Design review: a three-helix minibinder against a PadR family transcriptional regulator

The surface covered here is a mixed one. It runs from the target's first helix, which is rich in lysine, over a greasy patch between helices, and along a late helix lined with phenylalanine, tyrosine and methionine to the flexible tail beyond. The target is a PadR family transcriptional regulator from Saprospirales, and the sequence may be a single domain of it. PadR proteins bind DNA and regulate transcription. The binder is a minibinder of 68 residues. Every structure and every binding effect below is computed, none measured.

Target sequence: MDPKLYKGSIEPILLKLLSEHGEMYGYQITKLIKESTQGEIEIKEGSLYPLLHKLEANDTIESSIKMVKNRGRKYYRLTEKGHQETSALLEDFTRYMMTMNNFFKVKPSQVTG

Starting binder sequence: GGEEEEEEAEALAGYSPADRKTIRMYITILILLAIDYHEAKSPRAKRRLARQAQIPSQAFLAFLRARQ

Predicted complex (target, then binder):
Amino acid sequence: MDPKLYKGSIEPILLKLLSEHGEMYGYQITKLIKESTQGEIEIKEGSLYPLLHKLEANDTIESSIKMVKNRGRKYYRLTEKGHQETSALLEDFTRYMMTMNNFFKVKPSQVTG
Amino acid sequence: GGEEEEEEAEALAGYSPADRKTIRMYITILILLAIDYHEAKSPRAKRRLARQAQIPSQAFLAFLRARQ
């Protein structure tokens, strides 16, 4: 997929992942997204770090250093504010999907007789 | 800042700003479902998620068709 089409989606994806996984580090996030999408979505860490910095500055996420195999690794998690904002965002996506389903009247029983 | 919007506008030339926002929401929803599908541990959960992805996929195609 052309990166120009999904760059605007990276923030909601990141927030959902942190909400479900608790704490994650940068490579863990990029690896999960790439594997989950069969390589179609590849986010370089250079694109991820500016977003993480922005979210941390806005108090949406916070970070901590944990020692793993004698190396410090920066882990990220949602703050309480971030959890509330993420829940509201995901509810908006769900509501939008339900609205579009009603508008287009997509029904499972219409696939076969 | 702003570079993502310029790149999106370039890739989606011919769509209004409101329509580009709608397209971004569909792409986001479908990627989130793909991630949930990948992480699901049971065949039943995977089948449910695949069915759930059909709905926004069909709605997205209908949305795009309406702009033809």

Three binder helices share the work. Helix 1 sets Glu7 and Glu10 against the target's Lys7 and Lys4. Helix 2 runs through the middle, with Met25, Thr28 and Ile29 near the target's Phe93, Ile31 and Leu32 near its Ile13, and Asp36 and Glu39 at a polar edge. Helix 3 lies along the target's Met97, Asn101 and Phe104. Each design below alters the working design, and replaces it only if predicted to bind better.

1. With Y26V on the binder, predicted affinity is matched to that of the working design, which stays as it is. Tyr26, on helix 2, only grazes the target's Met100, and Val26 does the same. Nearby, Ile29 gains the target's Tyr96 and Pro56 gains Met100, while Glu4 loses Lys7 and Arg24 loses Gly8. A side chain that touches so little probably has little to lose when it shrinks.

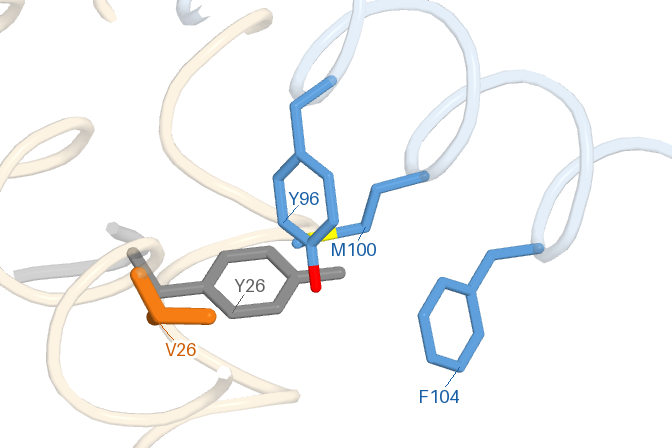
Close-up of Y26V, with the old side chain in gray, the new one in orange and the target's Tyr96, Met100 and Phe104 in blue. Each close-up shows one of several predicted models, with close polar atoms joined by dashes; some don't hold up in repeat predictions, and the text doesn't count them.

2. The predicted grip of the Y26I/I31Y/E39N/P56E variant on the target loosens greatly, and the working design is kept. Before the change, Ile31 sits against the target's Ile13 and Ile41, Glu39 hydrogen-bonds to His21 and touches Leu32, and Pro56 rests on Met97. The model finds no reliable placement for the variant, so its new contacts cannot be read. Putting a bulkier, partly polar tyrosine at the greasy Ile31 site may hurt, but the four mutations are not separated.

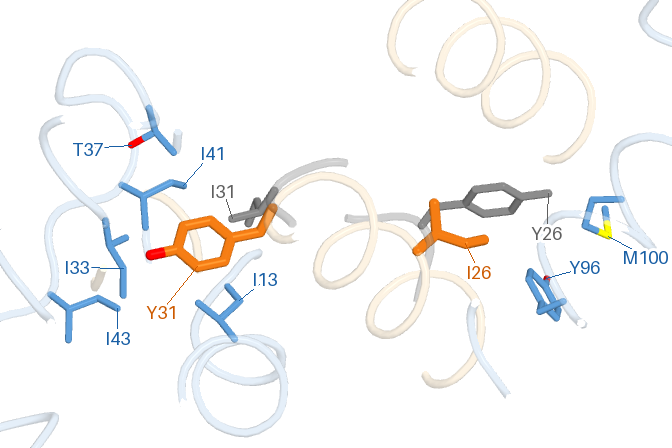
Close-up of I31Y and Y26I, laid onto the earlier design's pose, with the target's Ile13, Ile41, Tyr96 and Met100 among the residues drawn.

3. It is through A34G that the binder is modified, and its predicted affinity for the target falls; the mutation is dropped. Ala34, on helix 2, lies at the margin of the target's Ser36 and Thr37, and Gly34 keeps only a faint touch on Ser36. Glu4 also loses Lys7, and Glu39 loses Leu32. Glycine makes helices more flexible, which may be why contacts further along the binder suffer.

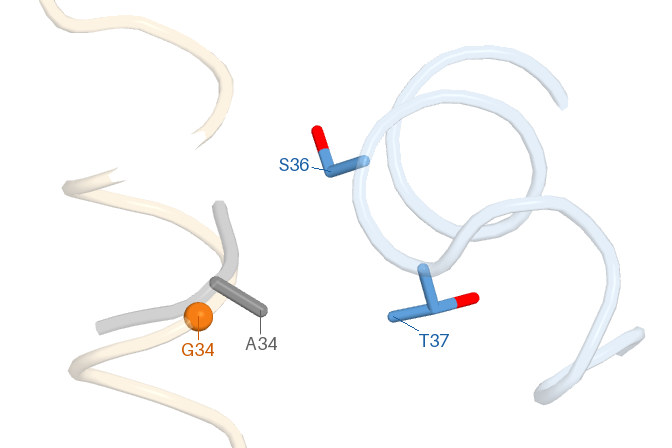
Close-up of A34G beside the target's Ser36 and Thr37.

4. With I29Y on the binder, predicted affinity increases relative to the working design, and the mutation is carried forward. Ile29 faces the target's Phe93 and Met97 from helix 2, and Tyr29 meets the same two residues, while Pro56 gives up its contact with Met97. The contact list therefore shows no clear gain. A larger aromatic ring beside Phe93 and Met97 is a plausible source of the improvement, no more than that.

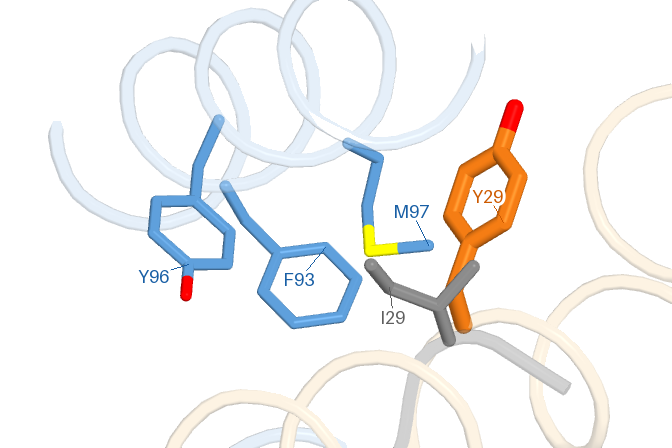
Close-up of I29Y with the target's Phe93, Tyr96 and Met97.

5. The predicted grip of the E8W variant on the target loosens, so Glu8 stays. On helix 1, Glu8 lies close to the target's Lys4 with only a marginal contact. Trp8 reaches Leu5 instead, but the neighboring Glu10 loses its salt bridge with Lys4. The new greasy contact seems not to repay the loss of negative charge facing a lysine.

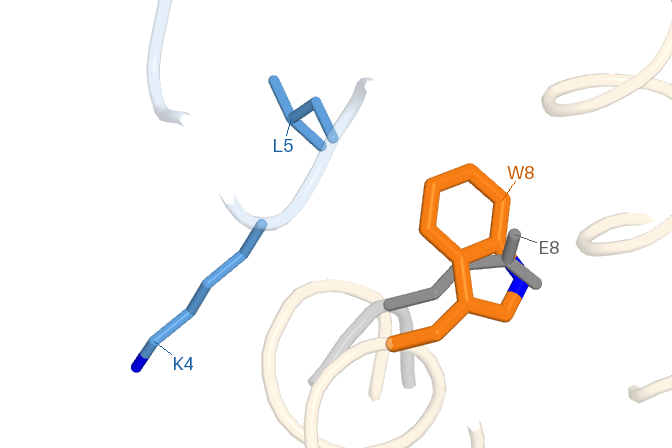
Close-up of E8W with the target's Lys4 and Leu5.

6. It is through L32I/E39D/A59Y/R67Q that the binder is modified, and its predicted affinity for the target falls steeply; none of the four is kept. Ile32 holds the target's Lys16 and gains Phe93 but loses Ile13. Asp39 keeps the hydrogen bond to His21 but not the contact with Leu32. Tyr59 keeps Phe104 and loses Asn101, and Gln67 drops the Phe104 contact that Arg67 had. Glu7 loses Lys4, and Tyr26 loses both Met100 and its hydrogen bond to Asn101. With losses spread this widely, no single mutation can be blamed.

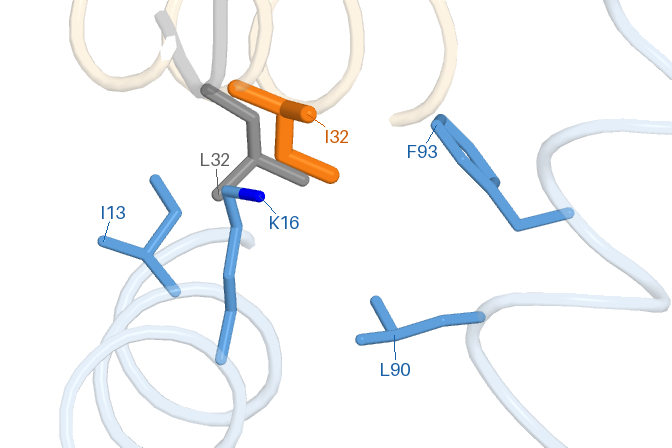
Close-up of L32I with the target's Ile13, Lys16, Leu90 and Phe93.

7. With E39A on the binder, predicted affinity decreases relative to the working design, which is retained. Glu39, near the end of helix 2, hydrogen-bonds to the target's His21 and lies against Leu32, although the like charge of Glu20 is close by. Ala39 has no steady contact with the target. Alanine is too short and too nonpolar to replace what glutamate does here, and that loss appears to outweigh any relief from Glu20.

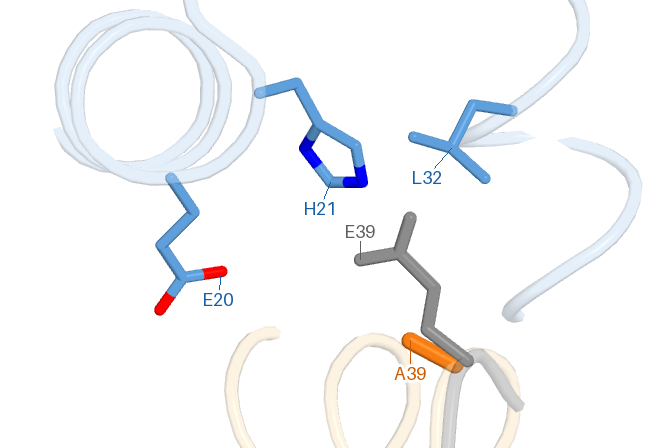
Close-up of E39A with the target's Glu20, His21 and Leu32.

8. The predicted grip of the P56N variant on the target tightens, and Asn56 joins the working design. Pro56, on helix 3, makes only slight contact with the target's Asn101; Asn56 forms a hydrogen bond to it. The gain comes despite losses next door, where Ile55 lets go of Asn101 and Ala59 of Phe104. A polar side chain facing a polar residue likely suits this spot better than proline.

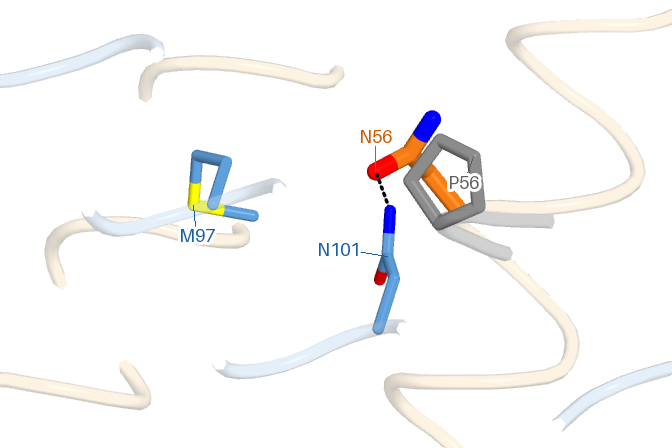
Close-up of P56N with the target's Met97 and Asn101.

9. It is through T28I that the binder is modified, and its predicted affinity for the target falls; Thr28 stays. Thr28, in the middle of helix 2, touches the target's Ser9, Pro12 and Phe93 and hydrogen-bonds to Ser9. Ile28 keeps all three contacts but not the hydrogen bond. Lys21 also loses Tyr96, and Arg24 loses Gly8. Isoleucine cannot offer the hydroxyl that threonine has, which probably matters beside a serine.

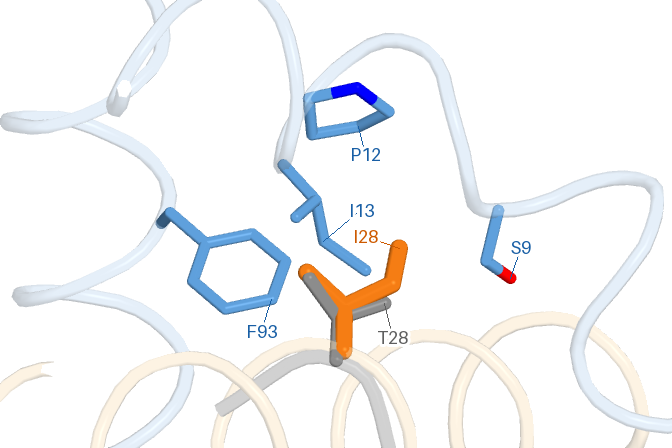
Close-up of T28I with the target's Ser9, Pro12, Ile13 and Phe93.

10. With E4A on the binder, predicted affinity is matched to that of the working design, and the mutation is not adopted. Glu4, at the start of helix 1, lies against the target's Lys7, and Ala4 still does. The neighboring Glu3 picks up a salt bridge with Lys7, while Lys21 loses Tyr96. The new salt bridge may make up for the charge removed at position 4.

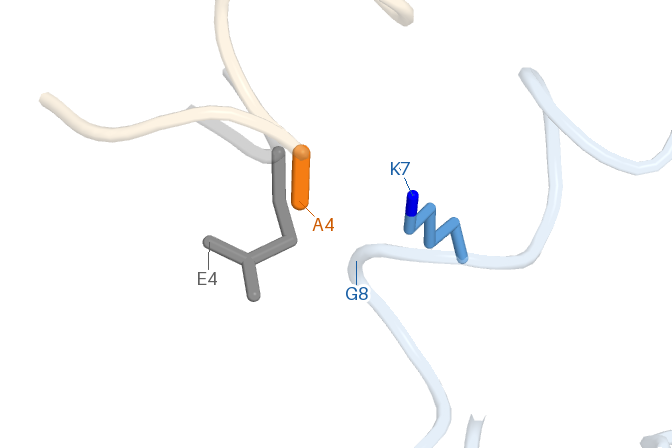
Close-up of E4A with the target's Lys7 and Gly8.

11. The predicted grip of the R24T/Y29W/I35M/A62F variant on the target loosens greatly, and the working design stands. Thr24 still touches Gly8. Trp29 keeps Met97 and adds Met98 but loses Phe93; Met35 trades Leu32 for Ile13; Phe62 settles firmly on Phe104 and Val106. Elsewhere Ile55 gains Val111, while Glu4, Leu12 and Lys21 lose Lys7, Leu5 and Tyr96. Larger side chains bring new contacts here without a predicted benefit, and the harm cannot be assigned to any one of them.

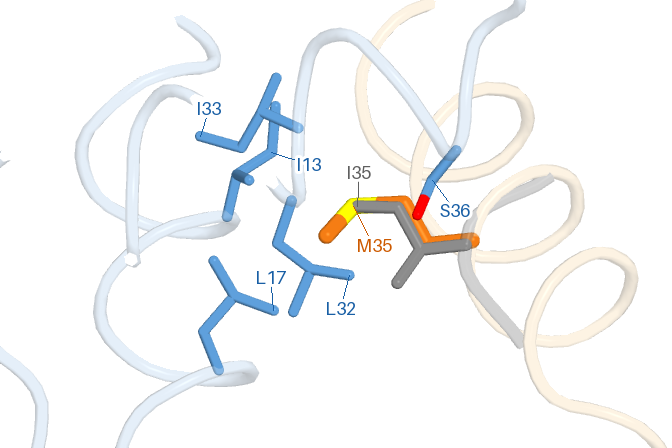
Close-up of I35M with the target's Ile13, Leu17, Leu32, Ile33 and Ser36.

12. It is through Q58E that the binder is modified, and its predicted affinity for the target holds steady; Gln58 remains. From helix 3, Gln58 just reaches the target's Val106, and Glu58 has no steady contact at all. Since the valine offers nothing for either polar group to pair with, the lost touch was probably worth little.

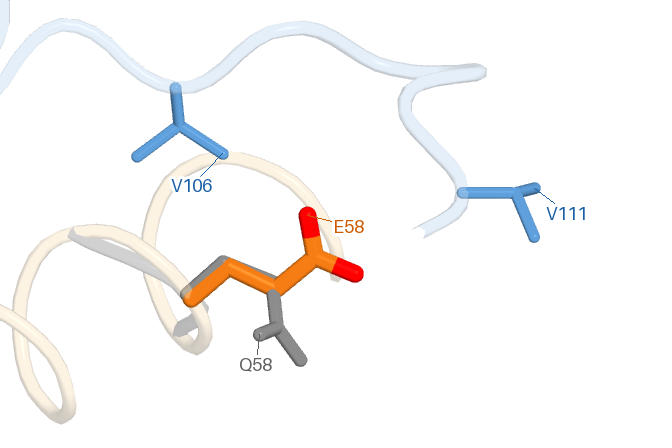
Close-up of Q58E with the target's Val106 and Val111.

13. With R24Q on the binder, predicted affinity decreases relative to the working design, so Arg24 is kept. Arg24 lies over the target's Gly8 from helix 2. Gln24 does too, and even adds a hydrogen bond to Ser9. The contacts at this position do not explain the drop. Glu4, Leu12 and Lys21 lose Lys7, Leu5 and Tyr96, which may be part of the answer.

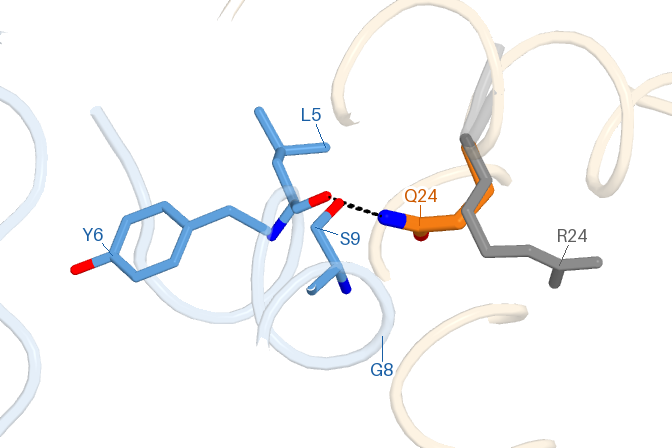
Close-up of R24Q with the target's Leu5, Tyr6, Gly8 and Ser9.

14. The predicted grip of the E39D variant on the target loosens, and Glu39 is retained. Asp39 keeps the hydrogen bond to His21 and the uneasy closeness to Glu20, but loses the contact with Leu32. His38 gains a hydrogen bond to Ser36, while Lys21 loses Tyr96 and Tyr26 loses its hydrogen bond to Asn101. Aspartate carries the same charge on a shorter side chain, so reach probably matters here as well as charge.

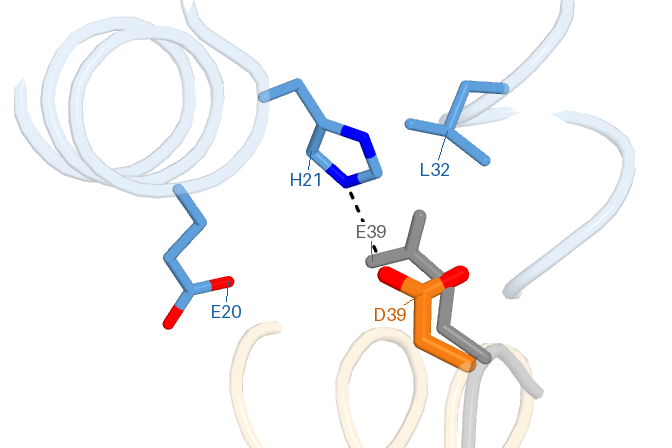
Close-up of E39D with the target's Glu20, His21 and Leu32.

15. It is through E4D/Y29D/L32V/I35L that the binder is modified, and its predicted affinity for the target falls steeply; the working design is unchanged. There, Glu4 meets Lys7, Tyr29 meets Phe93 and Met97, Leu32 meets Ile13 and Lys16, and Ile35 meets Leu17, Leu32 and Ser36. The variant has no dependable modeled placement, so its contacts stay unknown. A charged aspartate opposite Phe93 and Met97 is a likely problem, though the other three mutations may contribute.

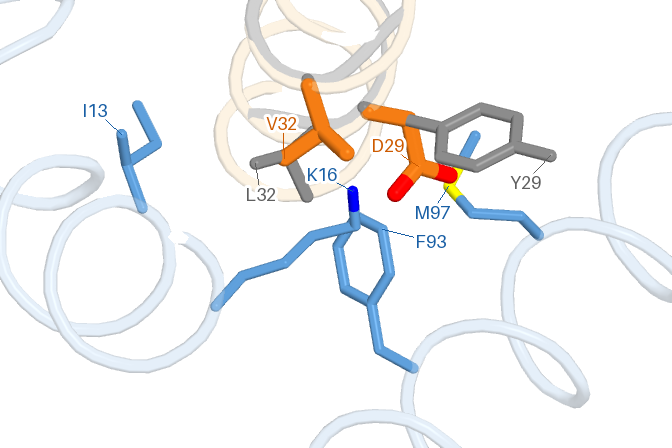
Close-up of Y29D and L32V, laid onto the earlier design's pose, with the target's Ile13, Lys16, Phe93 and Met97.

16. With L32F on the binder, predicted affinity increases relative to the working design, and Phe32 is carried forward. Leu32 touches the target's Ile13 and Lys16 from helix 2. Phe32 keeps both and adds Pro12, Leu90 and Phe93. Thr22 also gains Tyr96, while Tyr29 loses Phe93. The larger aromatic side chain probably fills this greasy pocket more fully.

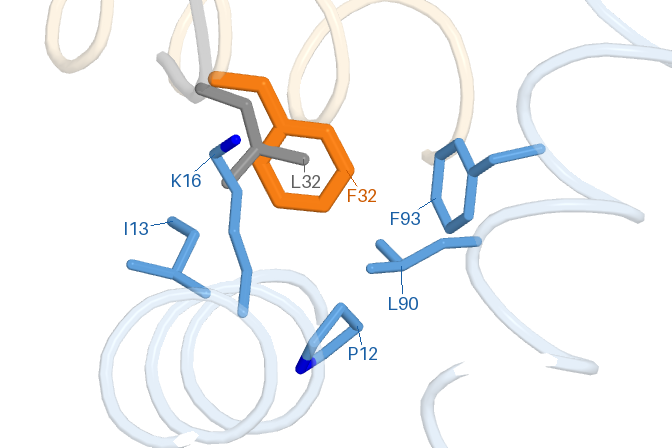
Close-up of L32F with the target's Pro12, Ile13, Lys16, Leu90 and Phe93.

17. The predicted grip of the Y26F variant on the target neither tightens nor loosens, and Tyr26 stays for now. In the current working design Tyr26 lies against Met97 and Met100 and hydrogen-bonds to Asn101. Phe26 keeps both methionines and gives up the hydrogen bond. That bond seems to add little beyond what the aromatic ring supplies.

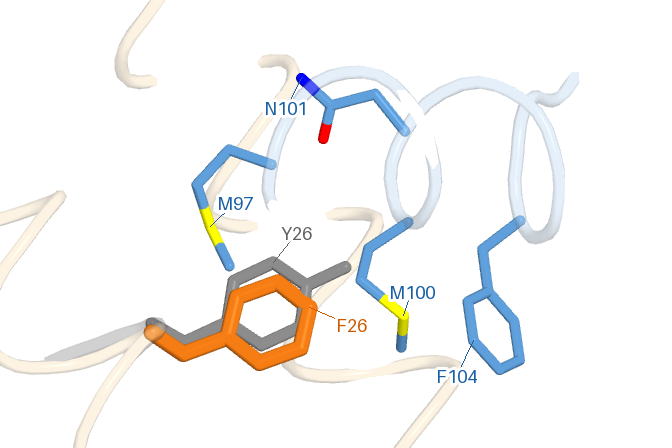
Close-up of Y26F with the target's Met97, Met100, Asn101 and Phe104.

18. It is through T22W/Y26F/A59T/A62L that the binder is modified, and its predicted affinity for the target rises; all four mutations are kept. Trp22 gives up Thr22's hydrogen bond to Tyr96 but still covers that residue and adds Met97 and Met100. Phe26 holds the same methionines. Thr59 keeps Asn101, now with a hydrogen bond, and adds Met100, while Leu62 stays on Phe104. Tyr29 regains Phe93, and Ile55 gains Pro108. Y26F alone is neutral, so the gain probably lies in the other three or in the combination.

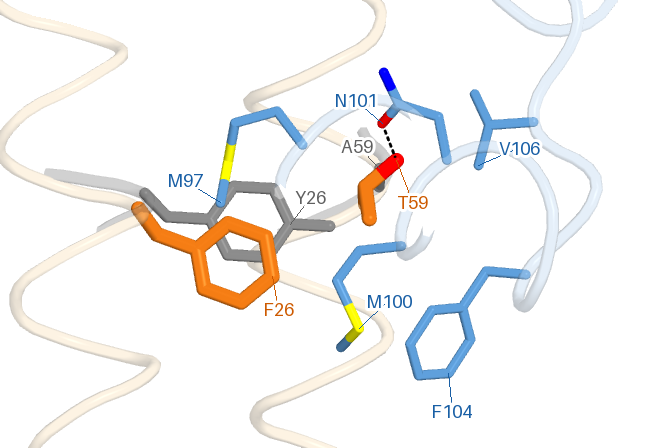
Close-up of A59T and Y26F with the target's Met97, Met100, Asn101, Phe104 and Val106.

This last design is the overall best, predicted to bind far better than the starting one. It carries T22W, Y26F, I29Y, L32F, P56N, A59T and A62L.

Final binder sequence: GGEEEEEEAEALAGYSPADRKWIRMFITYLIFLAIDYHEAKSPRAKRRLARQAQINSQTFLLFLRARQ

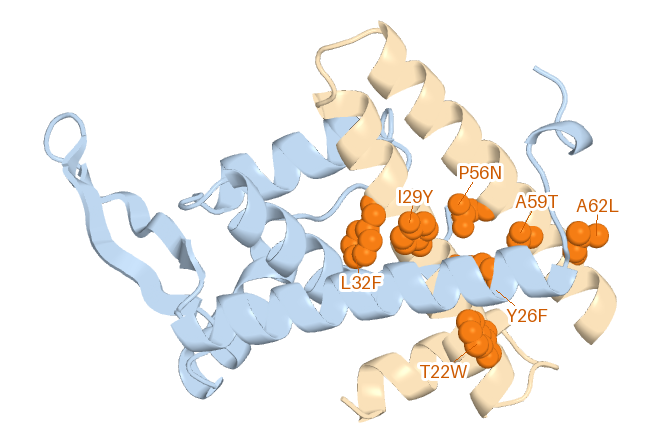
The whole final complex, with the target in pale blue, the binder in pale orange and the side chains that differ from the start as orange spheres.

What this target wants, as far as the predictions go, is a helix 2 that is greasy and aromatic in the middle and precise at its polar points. Position 32 favors phenylalanine, which reaches Pro12, Ile13, Leu90 and Phe93; isoleucine and valine there appear only in groups that fare badly. Position 29 favors tyrosine against Phe93 and Met97, with tryptophan and aspartate seen only in losing groups. Position 26 tolerates valine or phenylalanine in place of tyrosine. Tryptophan at 22 belongs to a favorable group, but its own share is untested.

The polar points are less forgiving. Position 28 needs threonine's hydrogen bond to Ser9 as well as its greasy contacts. Position 39 wants glutamate, long enough to reach both His21 and Leu32. Arginine is the safer choice at 24, for reasons the contacts leave open. On helix 1, acidic side chains suit Lys4 and Lys7, though position 4 itself can change.

On helix 3, asparagine at 56 pairs well with Asn101. Threonine at 59 and leucine at 62 look promising beside Asn101 and Phe104, but only as part of a group. The predictions advise against glycine at 34, tryptophan at 8, and any trade that wins a new contact by giving up an established polar one near Lys4, Ser9 or His21.